# Nanobody substitutions against a DUF1476 protein

The target was a DUF1476 domain-containing protein from Phycisphaerae, and the sequence used may be a single domain of it.

Target sequence: MSESGFERREEGFEAKFHAEGDQKFRLEMRRDKLFAQWVSGQLELSGEDAEAYAKTVIRADLQEPGDQDVIAKVQADLAAKGIEISAAELQEELDLCAEDAAAENG

The site lay on helices and mixed hydrophobic, polar and charged side chains. The binder was a nanobody, numbered sequentially along its chain.

Starting nanobody: QVQLQESGGGLVQAGGSLRLSCVASGRLDPNSLMVWFRQAPGKERKFVAAIDNVDTDYAESVKGRFTISRDNAKNTVHLQMNSLKPEDTAVYYCHSLDLKANEGYWGKGTQVTVSS

Here is the predicted structure of the unmutated complex.
């Protein structure tokens, strides 16, 4: 292992990694926000309660890569209110939110 | 419009501590989600810790060792890093996410190097 690798890689952390990571991150966060807005509607949340809920969805997505944690969290939240929506249906809505996040017509 | 500046990185021996700061140049919404990420050479950027106005979250690999905190009066977020390990070596980035404005901002990063 070489400590000098970090020095040679200052420029190797270059625009490519930052630009691609930043773009992917922004799209995921926007997708999560849109998804949380849809779920808030199902939970009959509005105003500050809906904003607080959206943050919980984003925080869940931050913990682990992939969609599974977000879907599981949302499904549990809905079930706690007596609303049963399958993981497949939730994934379908999340995918639509991803499309909206990528488009200006969100 | 908002610029974030990280500071407090450096070289430290394993077992040591560092305190990172992230200062915003403009007014941040106090309810913004503030996140620390880190990126080791050749790896993807990974979540470290997040804070909003009341709640905190941590990556499992740092729980119990790192503490995130926020000083809204100074537009500053801190990351207290204790019991540092060589695997904590990375560039640490601060990010602010304003859900109402649909805006996100990144800092330039600060290098943390933990020697064994």
């Amino acid at each position: 292992m070489s400590e000098s690798g970090f020095e040679r890689r200052e420029e190797g952390f270059e625009a490519k990694f930052h630009a691609e990571g930043d773009q992917k991150f922004r799209l995921e966060m926007r997708r999560d926000k849109l998804f949380a807005q849809w779920v808030s509607g199902q939970l009959e949340l509005s105003g500050e309660d809906a904003e607080a809920y959206a943050k919980t969805v984003i925080r869940a997505d931050l913990q682990e890569p992939g969609d599974q944690d977000v879907i599981a969290k949302v499904q549990a939240d809905l079930a706690a209110k007596g609303i049963e929506i399958s993981a497949a249906e939730l994934q379908e809505e999340l995918d639509l939110c991803a499309e909206d996040a990528a488009a200006e017509n969100g | 419009q908002v610029q974030l500046q990280e500071s407090g990185g450096g070289l430290v021996q394993a077992g040591g501590s560092l305190r990172l700061s992230c200062v915003a140049s403009g007014r941040l919404d106090p309810n913004s989600l503030m996140v620390w990420f880190r990126q080791a050479p050749g790896k993807e950027r990974k979540f470290v810790a997040a804070i909003d106005n009341v709640d905190t979250d941590y990556a499992e690999s740092v729980k119990g060792r790192f503490t995130i905190s926020r000083d809204n009066a100074k537009n500053t977020v801190h990351l207290q890093m204790n019991s540092l390990k060589p695997e904590d070596t990375a560039v640490y980035y601060c990010h602010s996410l304003d859900l109402k404005a649909n805006e996100g901002y990144w800092g330039k990063g600060t290098q943390v190097t933990v020697s064994s």

All structures and binding effects described here were computed rather than measured, and they may be mistaken. Each mutant was built on, and compared with, the baseline, meaning the best design up to that point.

## The loops around target Ile58 and Arg59

The mutant Asp57Glu, Tyr58Gln, Leu99Phe was a poorer predicted binder than the starting design. In CDR2, Glu57 kept the salt bridge to target Arg59 and added a hydrogen bond to target Gln63, but no longer lay snugly against the arginine. Position 58 only grazed the target as either residue. In CDR3, Phe99 retained the backbone hydrogen bond to target Lys33 and touched target Lys55 as well as Ile58. These contacts did not clearly explain the decline.

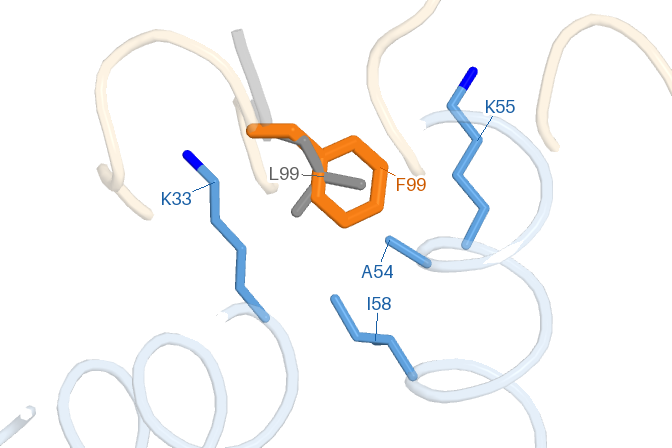
Leu99Phe beside target Lys33, Lys55 and Ile58, with the old side chain in gray, the new one in orange and target residues in blue. Dashes in these pictures mark polar contacts in a single prediction; the text counts only contacts that most of the models share.

With Asp52Gln, Asp57Glu, Leu97Ile and Leu99Ile, predicted affinity fell sharply, and the nanobody could not be placed reliably. Both CDR2 aspartates had formed salt bridges with target Arg59, while the CDR3 leucines had covered target Met29 and Ile58. Glutamine removed one charge and isoleucine moved the branch point next to the backbone, either of which might have disturbed the fit.

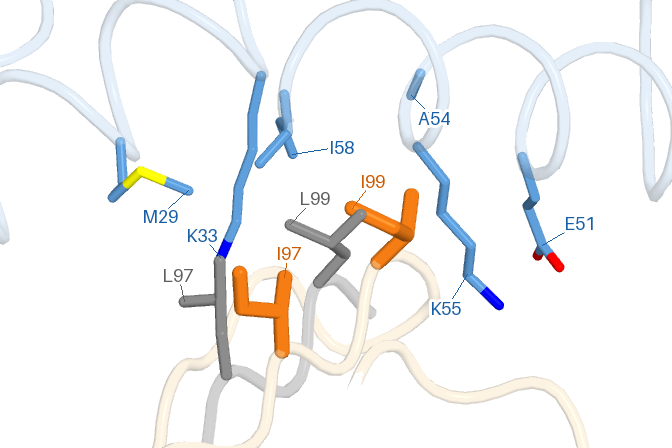
Leu99Ile and Leu97Ile near target Met29, Lys33, Lys55 and Ile58.

Val35Trp alone was predicted to be deleterious. This CDR1 valine had rested against target Leu62, and the tryptophan mutant had no dependable binding geometry. The indole was probably too large for the space.

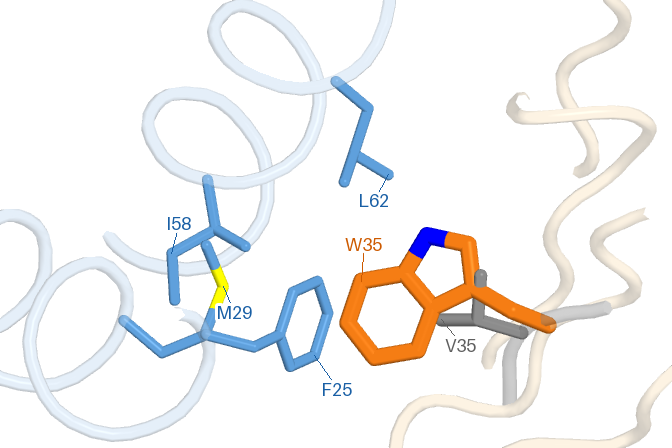
Val35Trp near target Phe25, Met29, Ile58 and Leu62.

The combination of Leu33Ile, Leu97Tyr, Leu99Val and Lys100Arg outperformed the baseline in silico and replaced it. The pose shifted, with Ile33 in CDR1 touching target Lys55 and Ile58, where leucine had touched Ile58 and Arg59. Tyr97 stayed on target Met29 but left Ile58, and Val99 added side-chain contact with target Lys33. Whereas Lys100 had merely leaned on target Glu51, Arg100 formed a salt bridge with it, and its backbone bonded to target Lys33.

Elsewhere, binder Asn53 gained a hydrogen bond to target Lys55, Asp57 reached target Gln63, and Asn102 met target Arg30. The new ion pair plausibly helped, but no substitution could be credited separately.

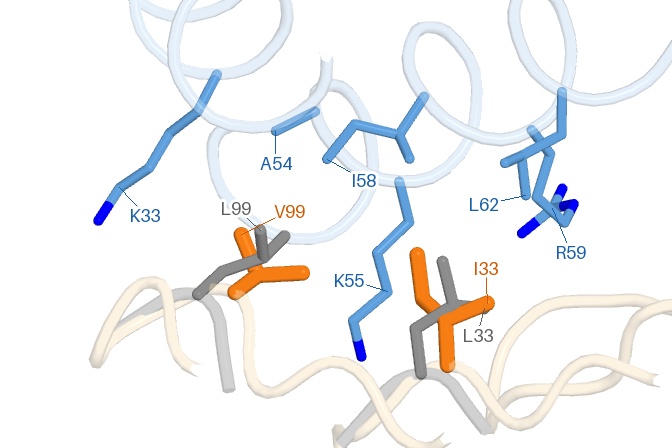
Leu99Val and Leu33Ile among target Lys33, Lys55, Ile58 and Arg59.

## CDR2 and the neighbouring loops

The modelled interaction got stronger with Asp55Gly, which was carried forward. Binder Asp55 had bridged to target Arg59 in the starting design, but by now it only brushed that residue, as did the glycine. Binder Ala50 gained contact with the arginine, while framework Arg45 lost a salt bridge to target Asp22. Glycine may have eased the CDR2 turn or relieved crowding among its negative charges.

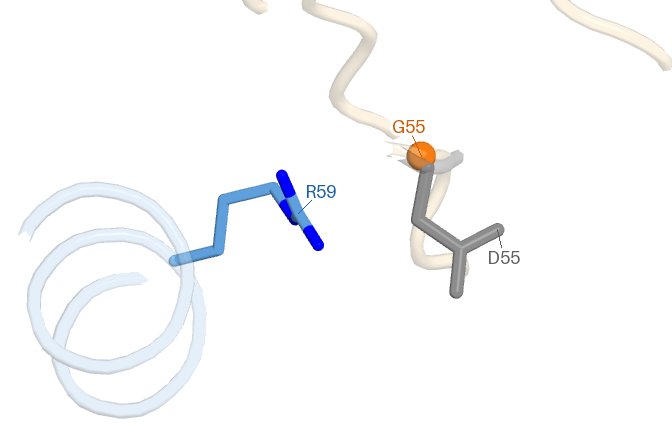
Asp55Gly next to target Arg59.

Asp52Gln, Thr56Leu and Asn102Gly together made a much poorer predicted binder, whose position on the target was uncertain. Binder Asp52 had lain against target Lys55 and paired with Arg59, Thr56 had been peripheral, and Asn102 had touched target Arg30. Losing the carboxylate between two basic residues was a plausible cause, although glycine also removed a CDR3 side chain from the interface.

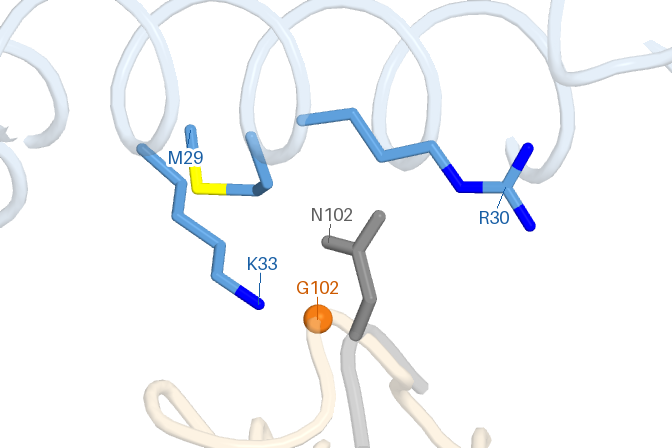
Asn102Gly near target Met29, Arg30 and Lys33.

The mutant Asn53Ser, Gly55Ser, Asp57Leu, Arg100Gln underperformed heavily in silico. No reliable complex emerged. The neutral replacements could not reproduce the salt bridges from binder Asp57 to target Arg59 and from binder Arg100 to target Glu51. Serine also shortened the side chain that had bonded to target Lys55 and displaced the glycine at 55, leaving several possible causes.

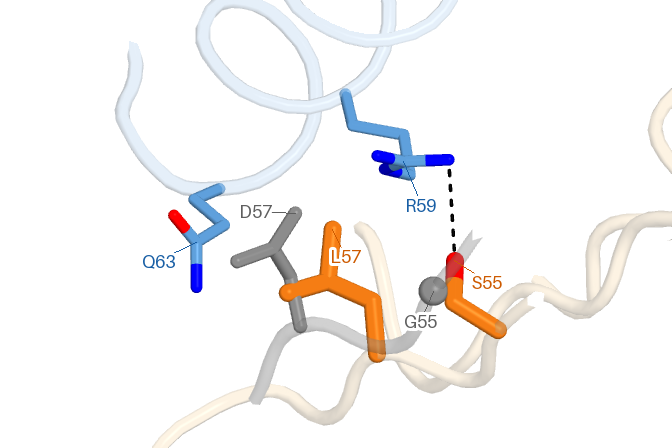
Asp57Leu and Gly55Ser by target Arg59 and Gln63.

Pro30Ser was predicted to be neutral and was not retained. Neither residue made lasting contact with the target, and CDR1 apparently did not depend on the rigidity of this proline.

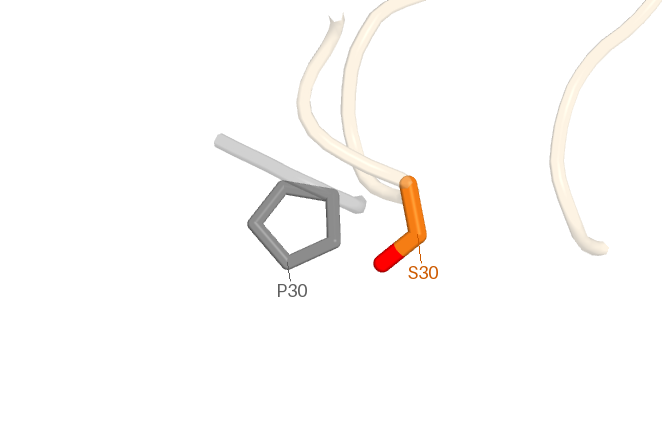
Pro30Ser, with no target residue close enough to be drawn.

Predicted affinity dropped steeply for Asp52Gln, Gly55Leu and Arg100Asn. The binding mode became unclear. As in the Asp57Leu mutant, charged partners for both target Arg59 and Glu51 had been removed, this time with Asp52 as the missing acid. Leucine also added bulk where glycine had only skimmed the arginine.

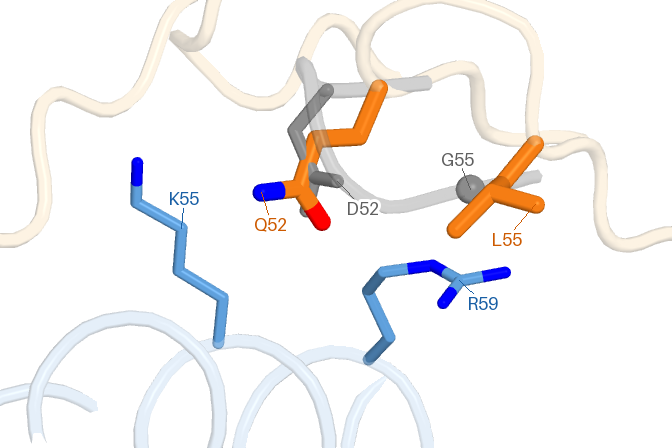
Asp52Gln and Gly55Leu near target Lys55 and Arg59.

Combining Ile33Leu, Asp57Tyr and Tyr97Trp was predicted to be strongly deleterious, and the model did not settle on a pose. Binder Ile33 had touched target Lys55 and Ile58, and Tyr97 had covered target Met29. Tryptophan may have crowded the latter spot, while tyrosine at 57 could not supply the charge that had paired with target Arg59.

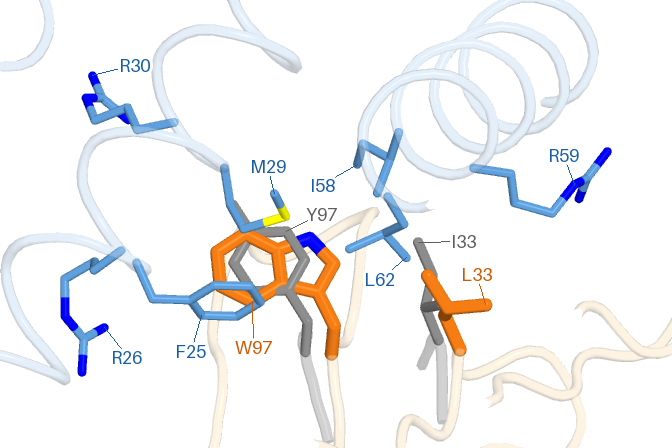
Tyr97Trp and Ile33Leu near target Phe25, Met29, Ile58 and Arg59.

## Across the site, from target Asp22 to Arg59

The modelled interaction got weaker with Asp52Thr, Val54Leu and His95Lys. Thr52 touched target Arg59 without the former salt bridge, and Leu54 moved from target Ala52 to Lys55. In CDR3, Lys95 kept the histidine's contact with target Phe25 and added a salt bridge to target Asp22. However, binder Ala50 left target Arg59, Val99 left target Ile58, and the Arg100 backbone lost its bond to target Lys33. The new ion pair apparently did not make up for these losses.

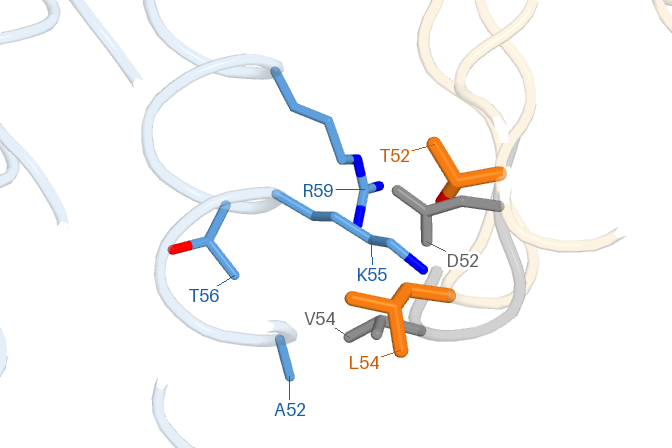
Val54Leu and Asp52Thr beside target Ala52, Lys55, Thr56 and Arg59.

Ala50Pro, Gly55Leu and Arg100Gly gave a far poorer predicted binder. Its placement was unreliable. Glycine removed the side chain that had paired with target Glu51, and proline may have distorted the strand where alanine had met target Arg59. As with the earlier Gly55Leu mutant, the leucine's own effect could not be separated.

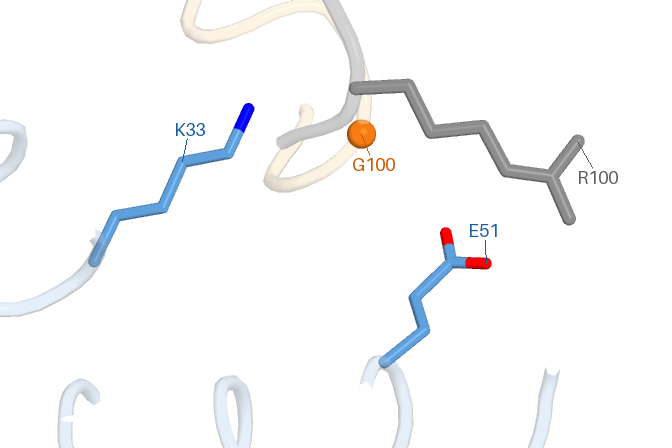
Arg100Gly near target Lys33 and Glu51.

Predicted affinity rose with Asn31Ser, Thr56Ile and Asn102Asp, and this mutant became the baseline. Ser31 in CDR1 preserved the backbone hydrogen bond to target Lys55, and Ile56 remained at the fringe of target Arg59. Asp102 turned a simple contact with target Arg30 into a salt bridge and gained a backbone hydrogen bond to target Arg26. An acid facing this basic patch was the likeliest explanation, though it was not tested alone.

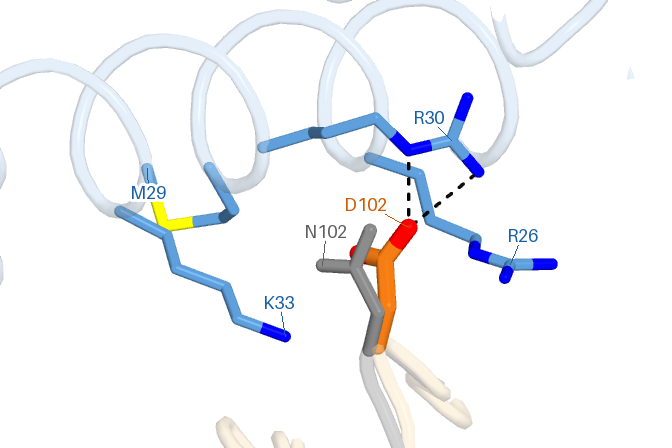
Asn102Asp among target Arg26, Met29, Arg30 and Lys33.

## The surroundings of target Lys55

The set Ser31Glu, Ile33Phe, Asp57Gln and Val99Asp made the modelled interaction much weaker. Glu31 kept the backbone bond but brought a like charge close to target Glu51. Phe33 spread onto target Arg59, while Gln57 lost both the salt bridge to that arginine and a hydrogen bond to target Gln63. Asp99 paired with target Lys55 but gave up the valine's nonpolar contacts with target Lys33 and Ile58.

Binder Val35 and Ala50 also lost their contacts, and Asn53 its hydrogen bond. Repulsion and poorer hydrophobic cover may have outweighed the new salt bridge and a few added contacts nearby.

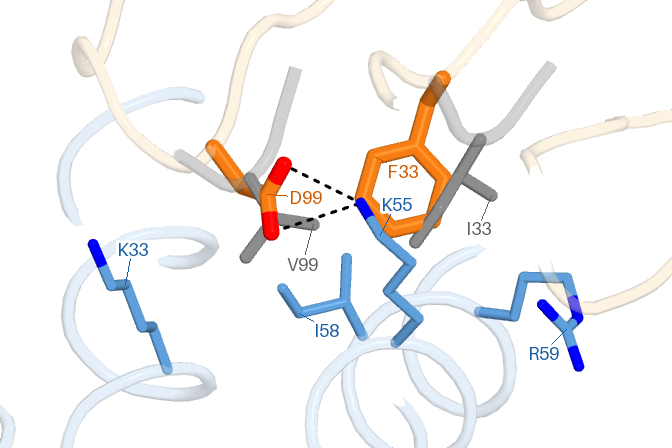
Val99Asp and Ile33Phe near target Lys33, Lys55, Ile58 and Arg59.

The mutant Ile33Leu, Asn53Asp, Gly104Ser underperformed the baseline in silico. Asp53 exchanged the hydrogen bond to target Lys55 for a salt bridge, but Leu33 left target Lys55 and Ile58 for Arg59. Ser104 in CDR3 remained marginal, near target Phe25 and Arg26. Although the Tyr58 backbone gained a bond to target Gln63, Asp57 no longer rested on that residue, and binder residues 100 and 102 lost their backbone bonds. The nanobody may have sat less well across the helices.

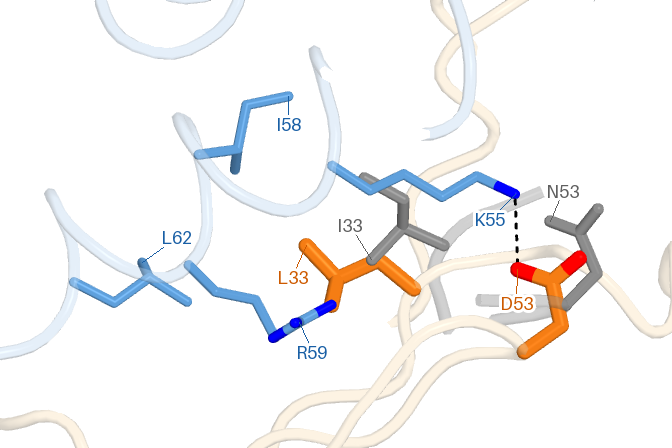
Ile33Leu and Asn53Asp by target Lys55, Ile58, Arg59 and Leu62.

Ile33Val, Asp52Asn and Gly55Arg were together predicted to be highly deleterious. No trustworthy pose was found. Valine shortened a side chain that had reached target Lys55 and Ile58, asparagine removed a charge paired with target Arg59, and the new arginine put a positive charge near that same residue. CDR2 had probably become a poor electrostatic match for this basic surface.

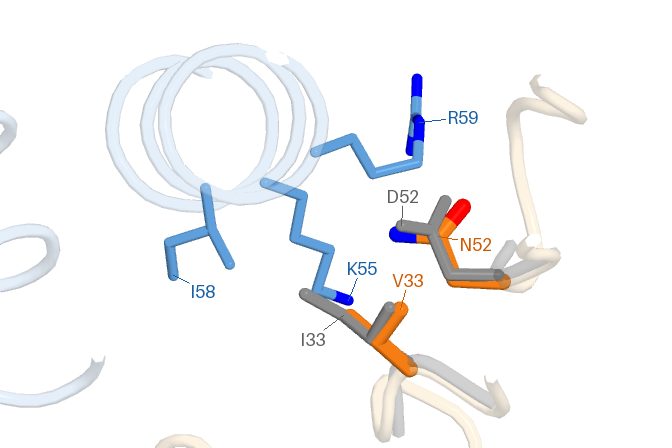
Ile33Val and Asp52Asn near target Lys55, Ile58 and Arg59, with the mutant laid onto the earlier design's pose.

Ser31Trp left predicted affinity essentially unchanged and was not adopted. Tryptophan made the same backbone hydrogen bond to target Lys55 as asparagine, serine and glutamate had. That bond evidently required no particular side chain, and the large ring added no steady contact.

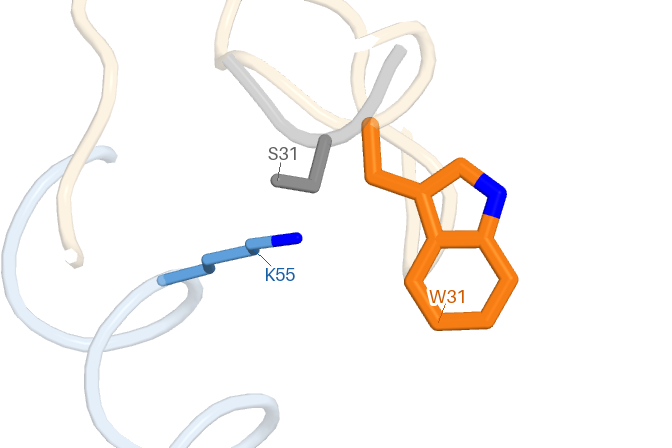
Ser31Trp next to target Lys55.

## The resulting interface

The best design overall carried Asn31Ser, Leu33Ile, Asp55Gly, Thr56Ile, Leu97Tyr, Leu99Val, Lys100Arg and Asn102Asp. It was a far better predicted binder than the starting nanobody, and its interface was modelled with confidence.

Final nanobody: QVQLQESGGGLVQAGGSLRLSCVASGRLDPSSIMVWFRQAPGKERKFVAAIDNVGIDYAESVKGRFTISRDNAKNTVHLQMNSLKPEDTAVYYCHSYDVRADEGYWGKGTQVTVSS

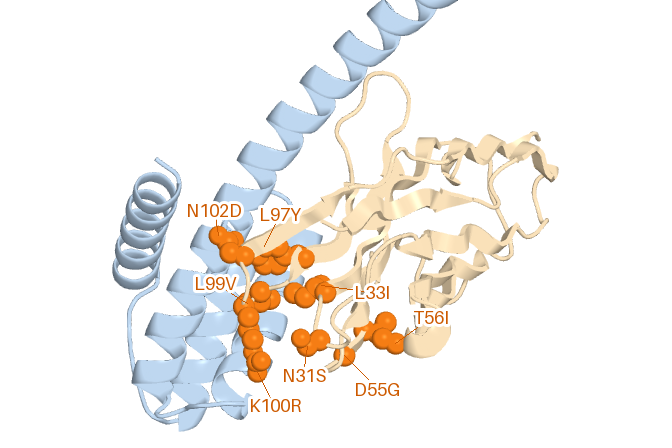
The whole final complex, with the target in pale blue, the binder in pale orange and side chains that differ from the start as orange spheres.

## What the target wants

The predictions favored a hydrophobic centre bordered by matched charges. Binder Ile33, Tyr97 and Val99 covered target Ile58 and Met29, while a small Val35 suited target Leu62. His95 and framework Phe37 and Trp106 met target Phe25, and framework Phe47 lay on target Leu62 and Gln63.

Around this centre, they favored aspartates at binder positions 52 and 57 for target Arg59, arginine at 100 for target Glu51, and aspartate at 102 for target Arg30. Every mutant that replaced Asp52, Asp57 or Arg100 was a poorer predicted binder, although each also carried other substitutions. Glycine was preferred to aspartate at 55, the only gain traced to a single substitution. Position 30 tolerated serine, and position 31, which bonded through its backbone, tolerated tryptophan.

The predictions argued against great bulk at binder position 35 and, less directly, against an acid near target Glu51 or a base near target Arg59. They also disfavored mutants that gained a salt bridge while losing cover of target Ile58.